The target is a response regulatory domain-containing protein from unclassified Ignavibacteria.

Target sequence: MNILIVDDSPQIRINLKKFLSEIKGINVSGEAESSGDAVELINKIKPELIILDVELKNSSGFDVLKYVKKNMHSIVIMFTNHSSGYKNKAQAERADFFFDKTTELDKLLTTIKDLI

Starting nanobody binder, numbered sequentially along its chain: EVQLVESGGGLVQPGGSLRLSCAASGRTRGINIMAWFRQAPGQEREFVAGINWSGDNILYADSVRGRFTNSRDNSKNTLYLQMNSLRAEDTAVYYCAARPGNFDEILPDEDFYYYWGQGTLVTVSS

In silico complex, binder last:
């Protein structure tokens, strides 16, 4: 299962790759920190799953989510801070999963294992 | 890989009843929303009913509300459709559909669902 990580924090991306490397059957195929770079990579690598932050470098993860849901069937997991403010919009834009970065890392990892 | 296999279709008289089953297998742990669609000859496939994992959110098409009951048994990974008071217009191939997620909203759009069964035929005829 090919995964794209979209988050503007290098530390978050490093930590996610570390935890995901312990899961058999997945490959982190790319990383992006802005919506424009994310869309470019999505078209090139066609990831099966995208871990997507809402607040990106000079851009919004909701632009990536809207693009993915209009153009393909990738599973999108929103993984973000301030989750209570974004959850309703993530649902309305058809995100598949939504997790808080500060409290729900273990649920994110369990969910990815279940999707393999 | 999620596989959906429908069963329970057949021939029934108007006013009769049938119960459809959809057995889900493979990597089913991420599945939240399951639904029934149907397609009559020469028509587009249409939404019939949907249900979330906990069963506390259920959506019906207006044409079947009050006659059909959607339910699921999570211990068996099986979706059910109890069809009562069947009419000739209910004649169709019935499809099971499923989607992963942790949101409880059910949408009637085909593109909302990622996994599909091959269908079971229901014929309502005198």
């Amino acid at each position: 299962m090919n995964i794209l990580i979209v988050d503007d924090s290098p530390q978050i991306r490093i930590n996610l790759k570390k935890f995901l490397s312990e899961i058999k059957g997945i490959n982190v195929s790319g990383e992006a920190e802005s919506s424009g770079d994310a869309v470019e990579l999505i078209n090139k690598i066609k990831p099966e799953l995208i871990i997507l932050d809402v607040e990106l470098k000079n851009s919004s993860g909701f632009d990536v989510l809207k693009y993915v849901k209009k153009n393909m069937h990738s599973i999108v997991i929103m993984f973000t801070n301030h989750s209570s403010g974004y959850k309703n919009k993530a649902q309305a834009e058809r995100a598949d999963f939504f997790f808080d970065k500060t409290t729900e890392l273990d649920k994110l990892l369990t969910t990815i294992k279940d999707l393999i | 890989e999620v596989q959906l296999v429908e069963s329970g279709g057949g021939l029934v008289q108007p006013g009769g009843s049938l119960r459809l089953s959809c057995a889900a297998s493979g990597r089913t742990r991420g599945i939240n929303i399951m639904a029934w669609f149907r397609q009559a000859p020469g028509q587009e496939r249409e939404f019939v009913a949907g249900i979330n994992w906990s069963g506390d959110n259920i959506l019906y098409a207006d044409s079947v509300r009050g006659r059909f009951t959607n339910s699921r048994d999570n211990s068996k990974n099986t979706l059910y459709l109890q069809m009562n008071s069947l009419r000739a217009e209910d004649t169709a191939v019935y499809y099971c559909a499923a989607r992963p997620g942790n949101f409880d909203e059910i949408l009637p759009d085909e593109d909302f669902y990622y996994y599909w069964g091959q269908g079971t035929l229901v014929t309502v005829s005198s």

Every structure and binding effect described here is a computational prediction, not a measurement.

Q: In which direction do R to Y at position 29, G to L at 101 and Y to T at 114 push predicted binding?

A: Sharply downward. The mutant has no reliable pose. In the parent sequence, CDR1's R29 rests on target D114, while in CDR3, G101 grazes target D96 and F97, and Y114 hydrogen-bonds to target K69 and D96. Threonine probably lacks tyrosine's reach, though any of these changes could be responsible.

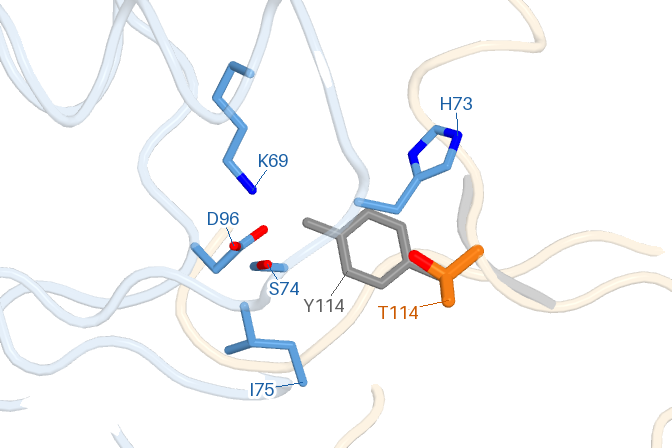
Y to T at 114, overlaid on the parent pose near target K69, I75 and D96, with the old side chain gray, the new orange and target residues blue. The close-ups each come from a single predicted structure, whose polar contacts are dashed; the text counts only contacts that most of the models share.

Q: Is the mutant with P to V at position 100 and F to L at 103 predicted to improve on the parent sequence?

A: No, it is a step backward. In CDR3, V100 keeps proline's contact with target F97 and adds I75. But L103 loses target A90, D96 and F97 from the broad patch that phenylalanine covers, suggesting that a larger, flat ring fits better. Binder R27 also lets go of target I116.

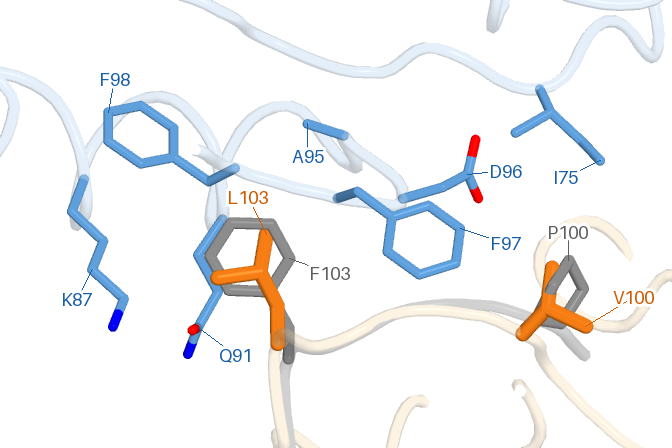
F to L at 103 and P to V at 100, near target I75, K87, Q91 and F97.

Q: Would G to A at position 30, D to S at 56 and F to D at 112 improve our predicted hit against the target?

A: Yes, an improvement, and this mutant becomes the parent sequence. A30 in CDR1 packs against target L115, which glycine only brushes. D112 in CDR3 forms a salt bridge with target R94, as binder D111 loses its own. Position 56 in CDR2 has no lasting contact either way. The added methyl and the relocated charge pair are both plausible contributors.

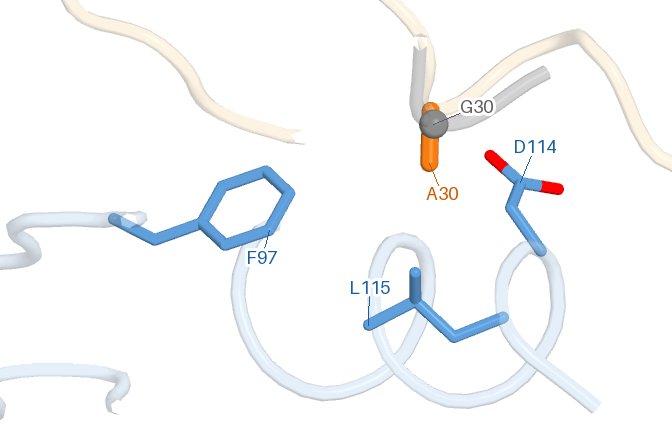
G to A at 30, beside target F97, D114 and L115.

Q: Would A to F at position 30 and Y to H at 113 help or hurt the predicted interaction?

A: Hurt, badly. F30 spreads over target F97, D114 and L115, but binder R99 loses its hydrogen bond to the target's R94 backbone, and binder P100 leaves target I75. The bulky ring may displace CDR3. Position 113, in that loop, makes no steady target contact before or after, though an indirect effect is possible.

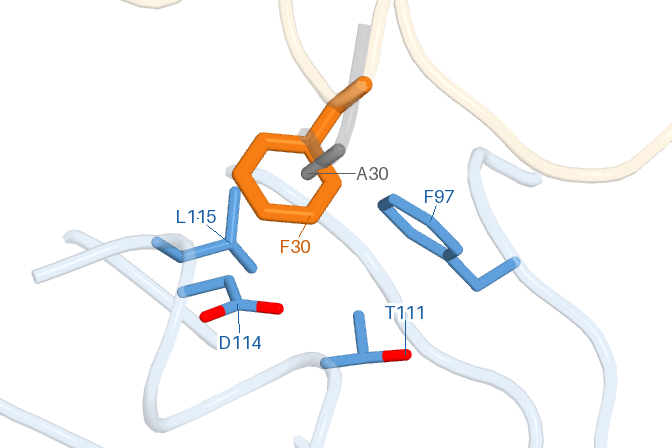
A to F at 30, among target F97, T111, D114 and L115.

Q: Would you expect R to Y at position 99 and F to A at 103 to destabilise the complex?

A: Yes, it is likely much less stable, and no convincing pose emerges. In the parent sequence, CDR3's R99 forms a salt bridge with target D96 and hydrogen-bonds to the backbone of target R94 and A95. Tyrosine lacks that charge, and alanine cannot cover the patch beneath binder F103, so either loss could matter.

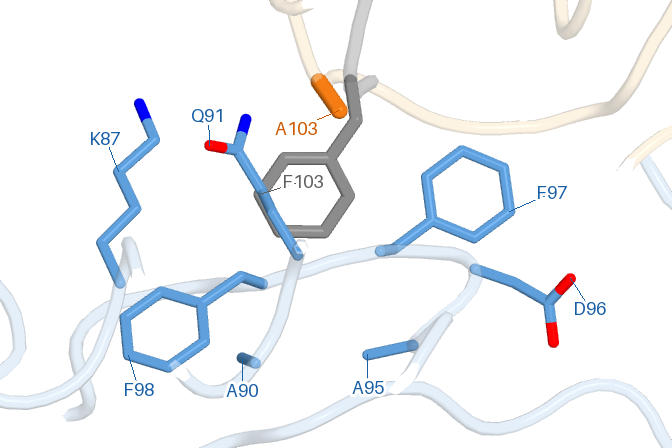
F to A at 103, facing target K87, A90, Q91 and F98.

Q: Which way do R to I at position 27 and R to A at 29 move predicted binding?

A: Nowhere; it stays about level, and the parent sequence is kept. CDR1 gives up R27's hydrogen bonds to the backbone of target K113 and I116, and R29's contact with target D114. Binder T28 now touches that aspartate instead. These arginines appear dispensable, perhaps because long, flexible side chains pay a price for holding still.

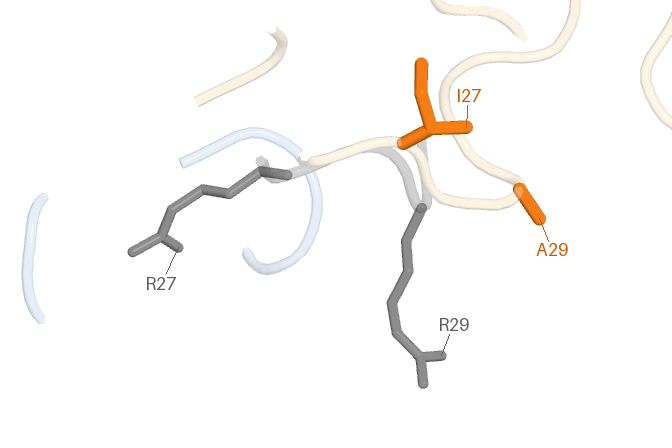
R to I at 27 and R to A at 29, with the old binder overlaid on the new pose and no target residue near enough to draw.

Q: Is R to Y at position 27, with Y to E at 113, a predicted improvement on the parent sequence?

A: No, a long step backward, with no trustworthy pose. The parent's contacts explain little, since R27 seems expendable and Y113 has no steady hold on the target. A ring may fit poorly at 27, or the change at 113 may disturb CDR3.

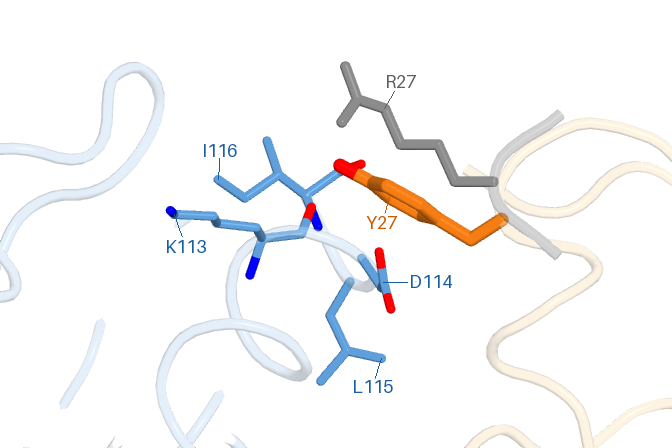
R to Y at 27, overlaid on the parent pose near target K113 through I116.

Q: Would swapping the parent sequence for the mutant with W to R at position 53 and E to D at 105 improve our predicted hit?

A: Yes, and both changes carry forward. In CDR3, D105 keeps glutamate's hydrogen bond to target Q91 and also packs against it, so the shorter acid may sit more snugly. Position 53 in CDR2 makes no lasting target contact either way, so the contacts cannot tell us its share.

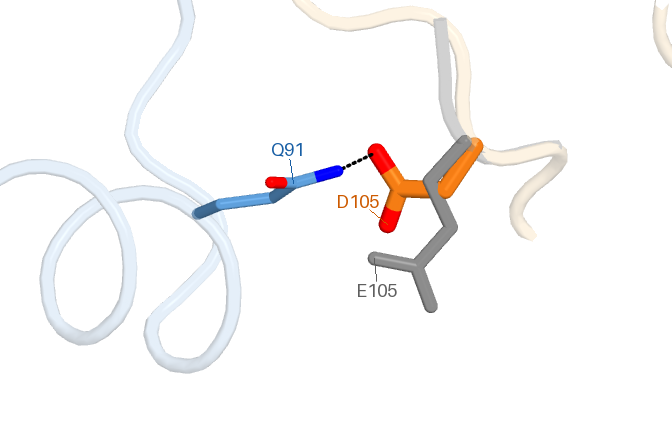
E to D at 105, next to target Q91.

Q: Are R to T at position 99 and P to R at 100 predicted to help or hurt?

A: Hurt, considerably. T99 has no steady contact, and the pose shifts. R100 takes over the salt bridge with target D96, but not the backbone bonds to target R94 and A95, and it loses proline's packing on target F97 and L115. Keeping the charge pair is apparently not enough.

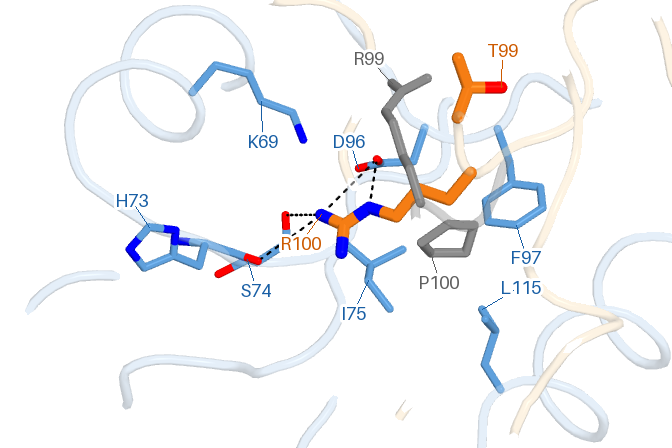
P to R at 100 and R to T at 99, near target K69, I75, D96 and F97.

Q: Would you expect R to N at position 99 and Y to V at 114 to destabilise the complex?

A: Yes, severely; the prediction settles on no dependable pose. Binder R99 and Y114 both engage target D96 in the parent sequence. Asparagine is short and neutral, and valine has no hydroxyl, so that aspartate plausibly loses its grip on both.

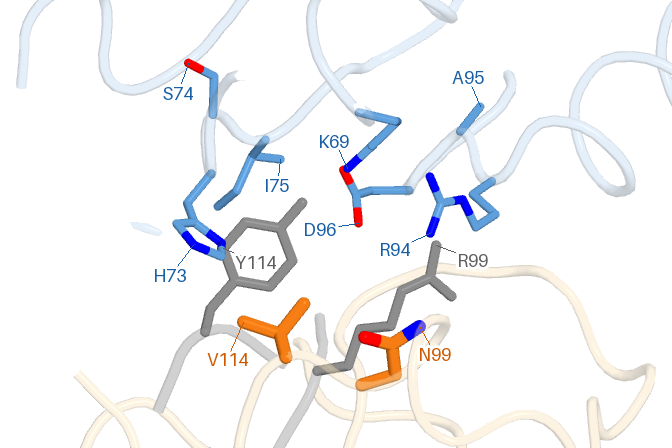
Y to V at 114 and R to N at 99, around target K69, R94 and D96.

Q: In which direction do A to N at position 30 and D to S at 112 push predicted binding?

A: Steeply downward. N30 trades packing on target D114 and L115 for contact with F97 and a hydrogen bond to the T111 backbone. S112 holds target R94 by only a hydrogen bond, though binder D109 picks up a salt bridge. As with F30, binder R99 loses its bond to the R94 backbone and P100 leaves I75, hinting that position 30 has little spare room.

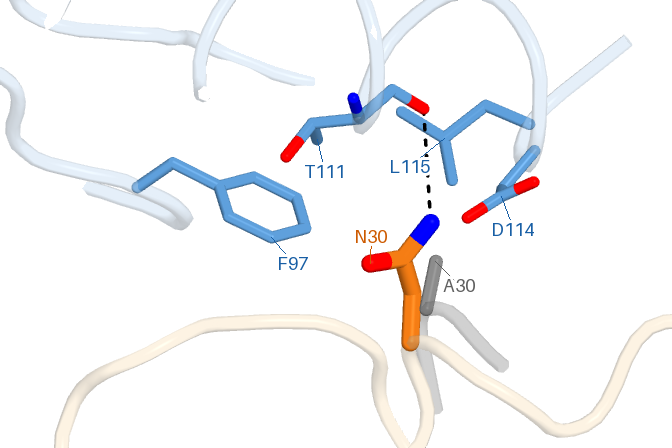
A to N at 30, near target F97, T111, D114 and L115.

Q: Is the mutant with R to A at position 27 and G to S at 101 predicted to beat the parent sequence?

A: Yes, an improvement, making it the new parent sequence. A27 gives up a hydrogen bond to the target's K113 backbone and only skims the surface. S101 gains one to the target's D96 backbone, while binder F103 and L107 add packing on target F97 and R94, respectively. Serine may steady CDR3, though its effect is not isolated.

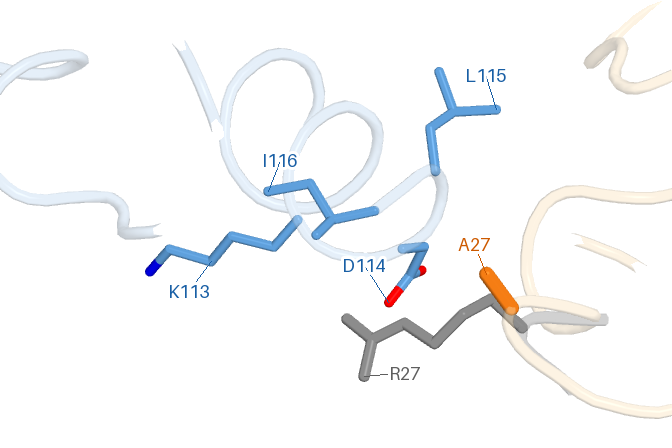
R to A at 27, beside target K113 through I116.

Q: Would R to Y at position 99, S to A at 101 and D to T at 105 improve our predicted hit?

A: No, a major setback. Y99 loses arginine's salt bridge and backbone bonds, and A101 loses serine's bond to target D96. T105 still hydrogen-bonds to target Q91, although it no longer packs there. The losses around D96 seem the likelier cause.

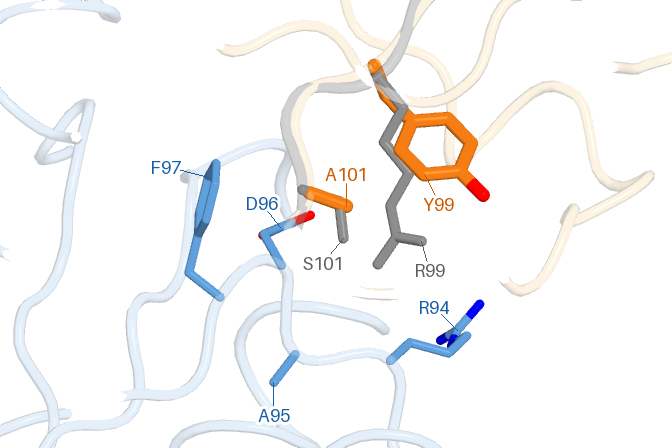
R to Y at 99 and S to A at 101, along target R94 through F97.

Q: Would S to G at position 101, N to V at 102 and Y to W at 114 help or hurt predicted binding?

A: Hurt, greatly, leaving no credible pose. Glycine is tolerated at 101 in earlier parents, so suspicion falls on the others. CDR3's N102 pairs backbone to backbone with target D96, packs on F97 and bonds to the F98 backbone, a fit that branched valine may upset. Tryptophan at 114 is bulkier and lacks tyrosine's hydroxyl.

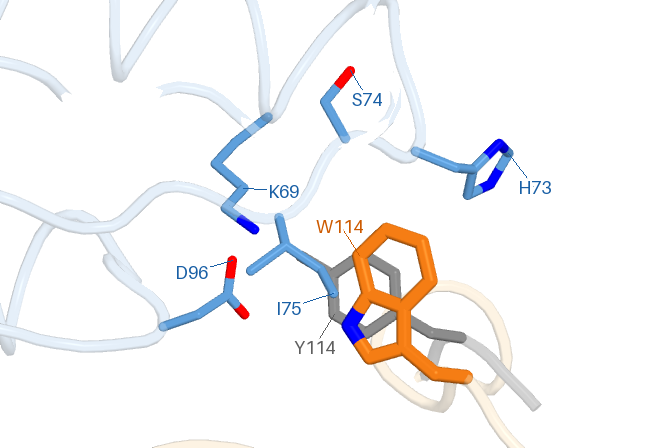
Y to W at 114, near target K69, H73, I75 and D96.

Q: Would you expect A to G at position 30, N to S at 102 and Y to N at 114 to destabilise the complex?

A: Yes, it is likely far less stable. S102 preserves asparagine's contacts, but G30 loses its packing on target D114 and L115. N114 bonds only to the target's H73 backbone, giving up K69, S74, I75 and D96. That missing tyrosine is probably the larger loss.

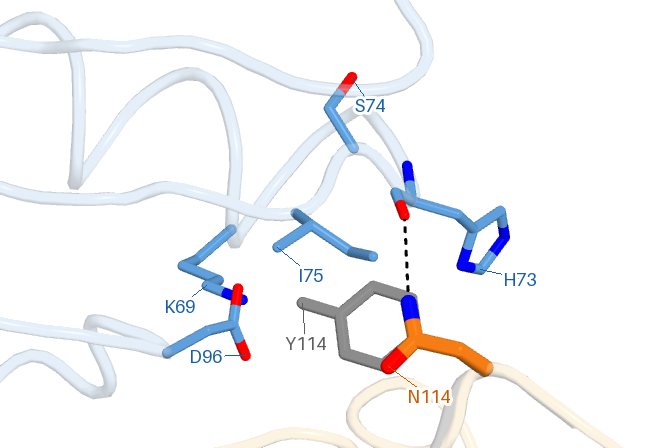
Y to N at 114, near target K69, H73, S74, I75 and D96.

The best design overall carries A27, A30, R53, S56, S101, D105 and D112. It is predicted to bind far better than the start, with a confidently modelled interface.

Final sequence: EVQLVESGGGLVQPGGSLRLSCAASGATRAINIMAWFRQAPGQEREFVAGINRSGSNILYADSVRGRFTNSRDNSKNTLYLQMNSLRAEDTAVYYCAARPSNFDDILPDEDDYYYWGQGTLVTVSS

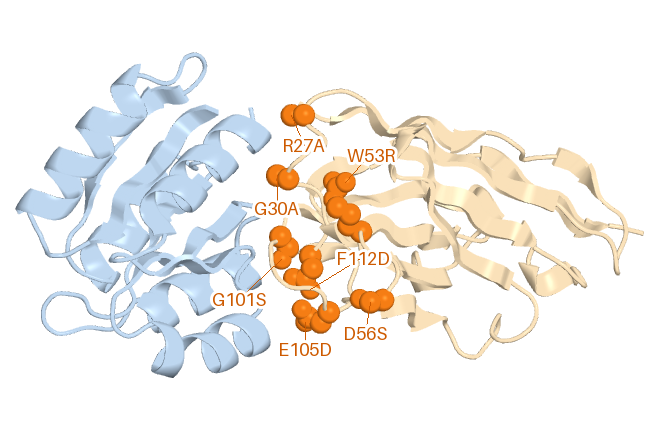
The final complex, with the target pale blue, the binder pale orange and changed side chains as orange spheres.

The predictions favor a binder whose CDR3 surrounds target D96: arginine at 99 for the salt bridge, serine at 101 and asparagine at 102 for backbone bonds, and tyrosine at 114 to reach K69 as well. They favor proline at 100 against target I75, F97 and L115, phenylalanine at 103 across the patch from K87 to F98, and a small alanine at 30 against L115. At the edges, aspartates at 105 and 112 suit target Q91 and R94, while the CDR1 arginines look optional.

Avoid replacing binder R99, F103 or Y114, or putting anything larger than alanine at 30. Every such mutant fares worse in prediction, although each also carries other changes, so these preferences remain inferences.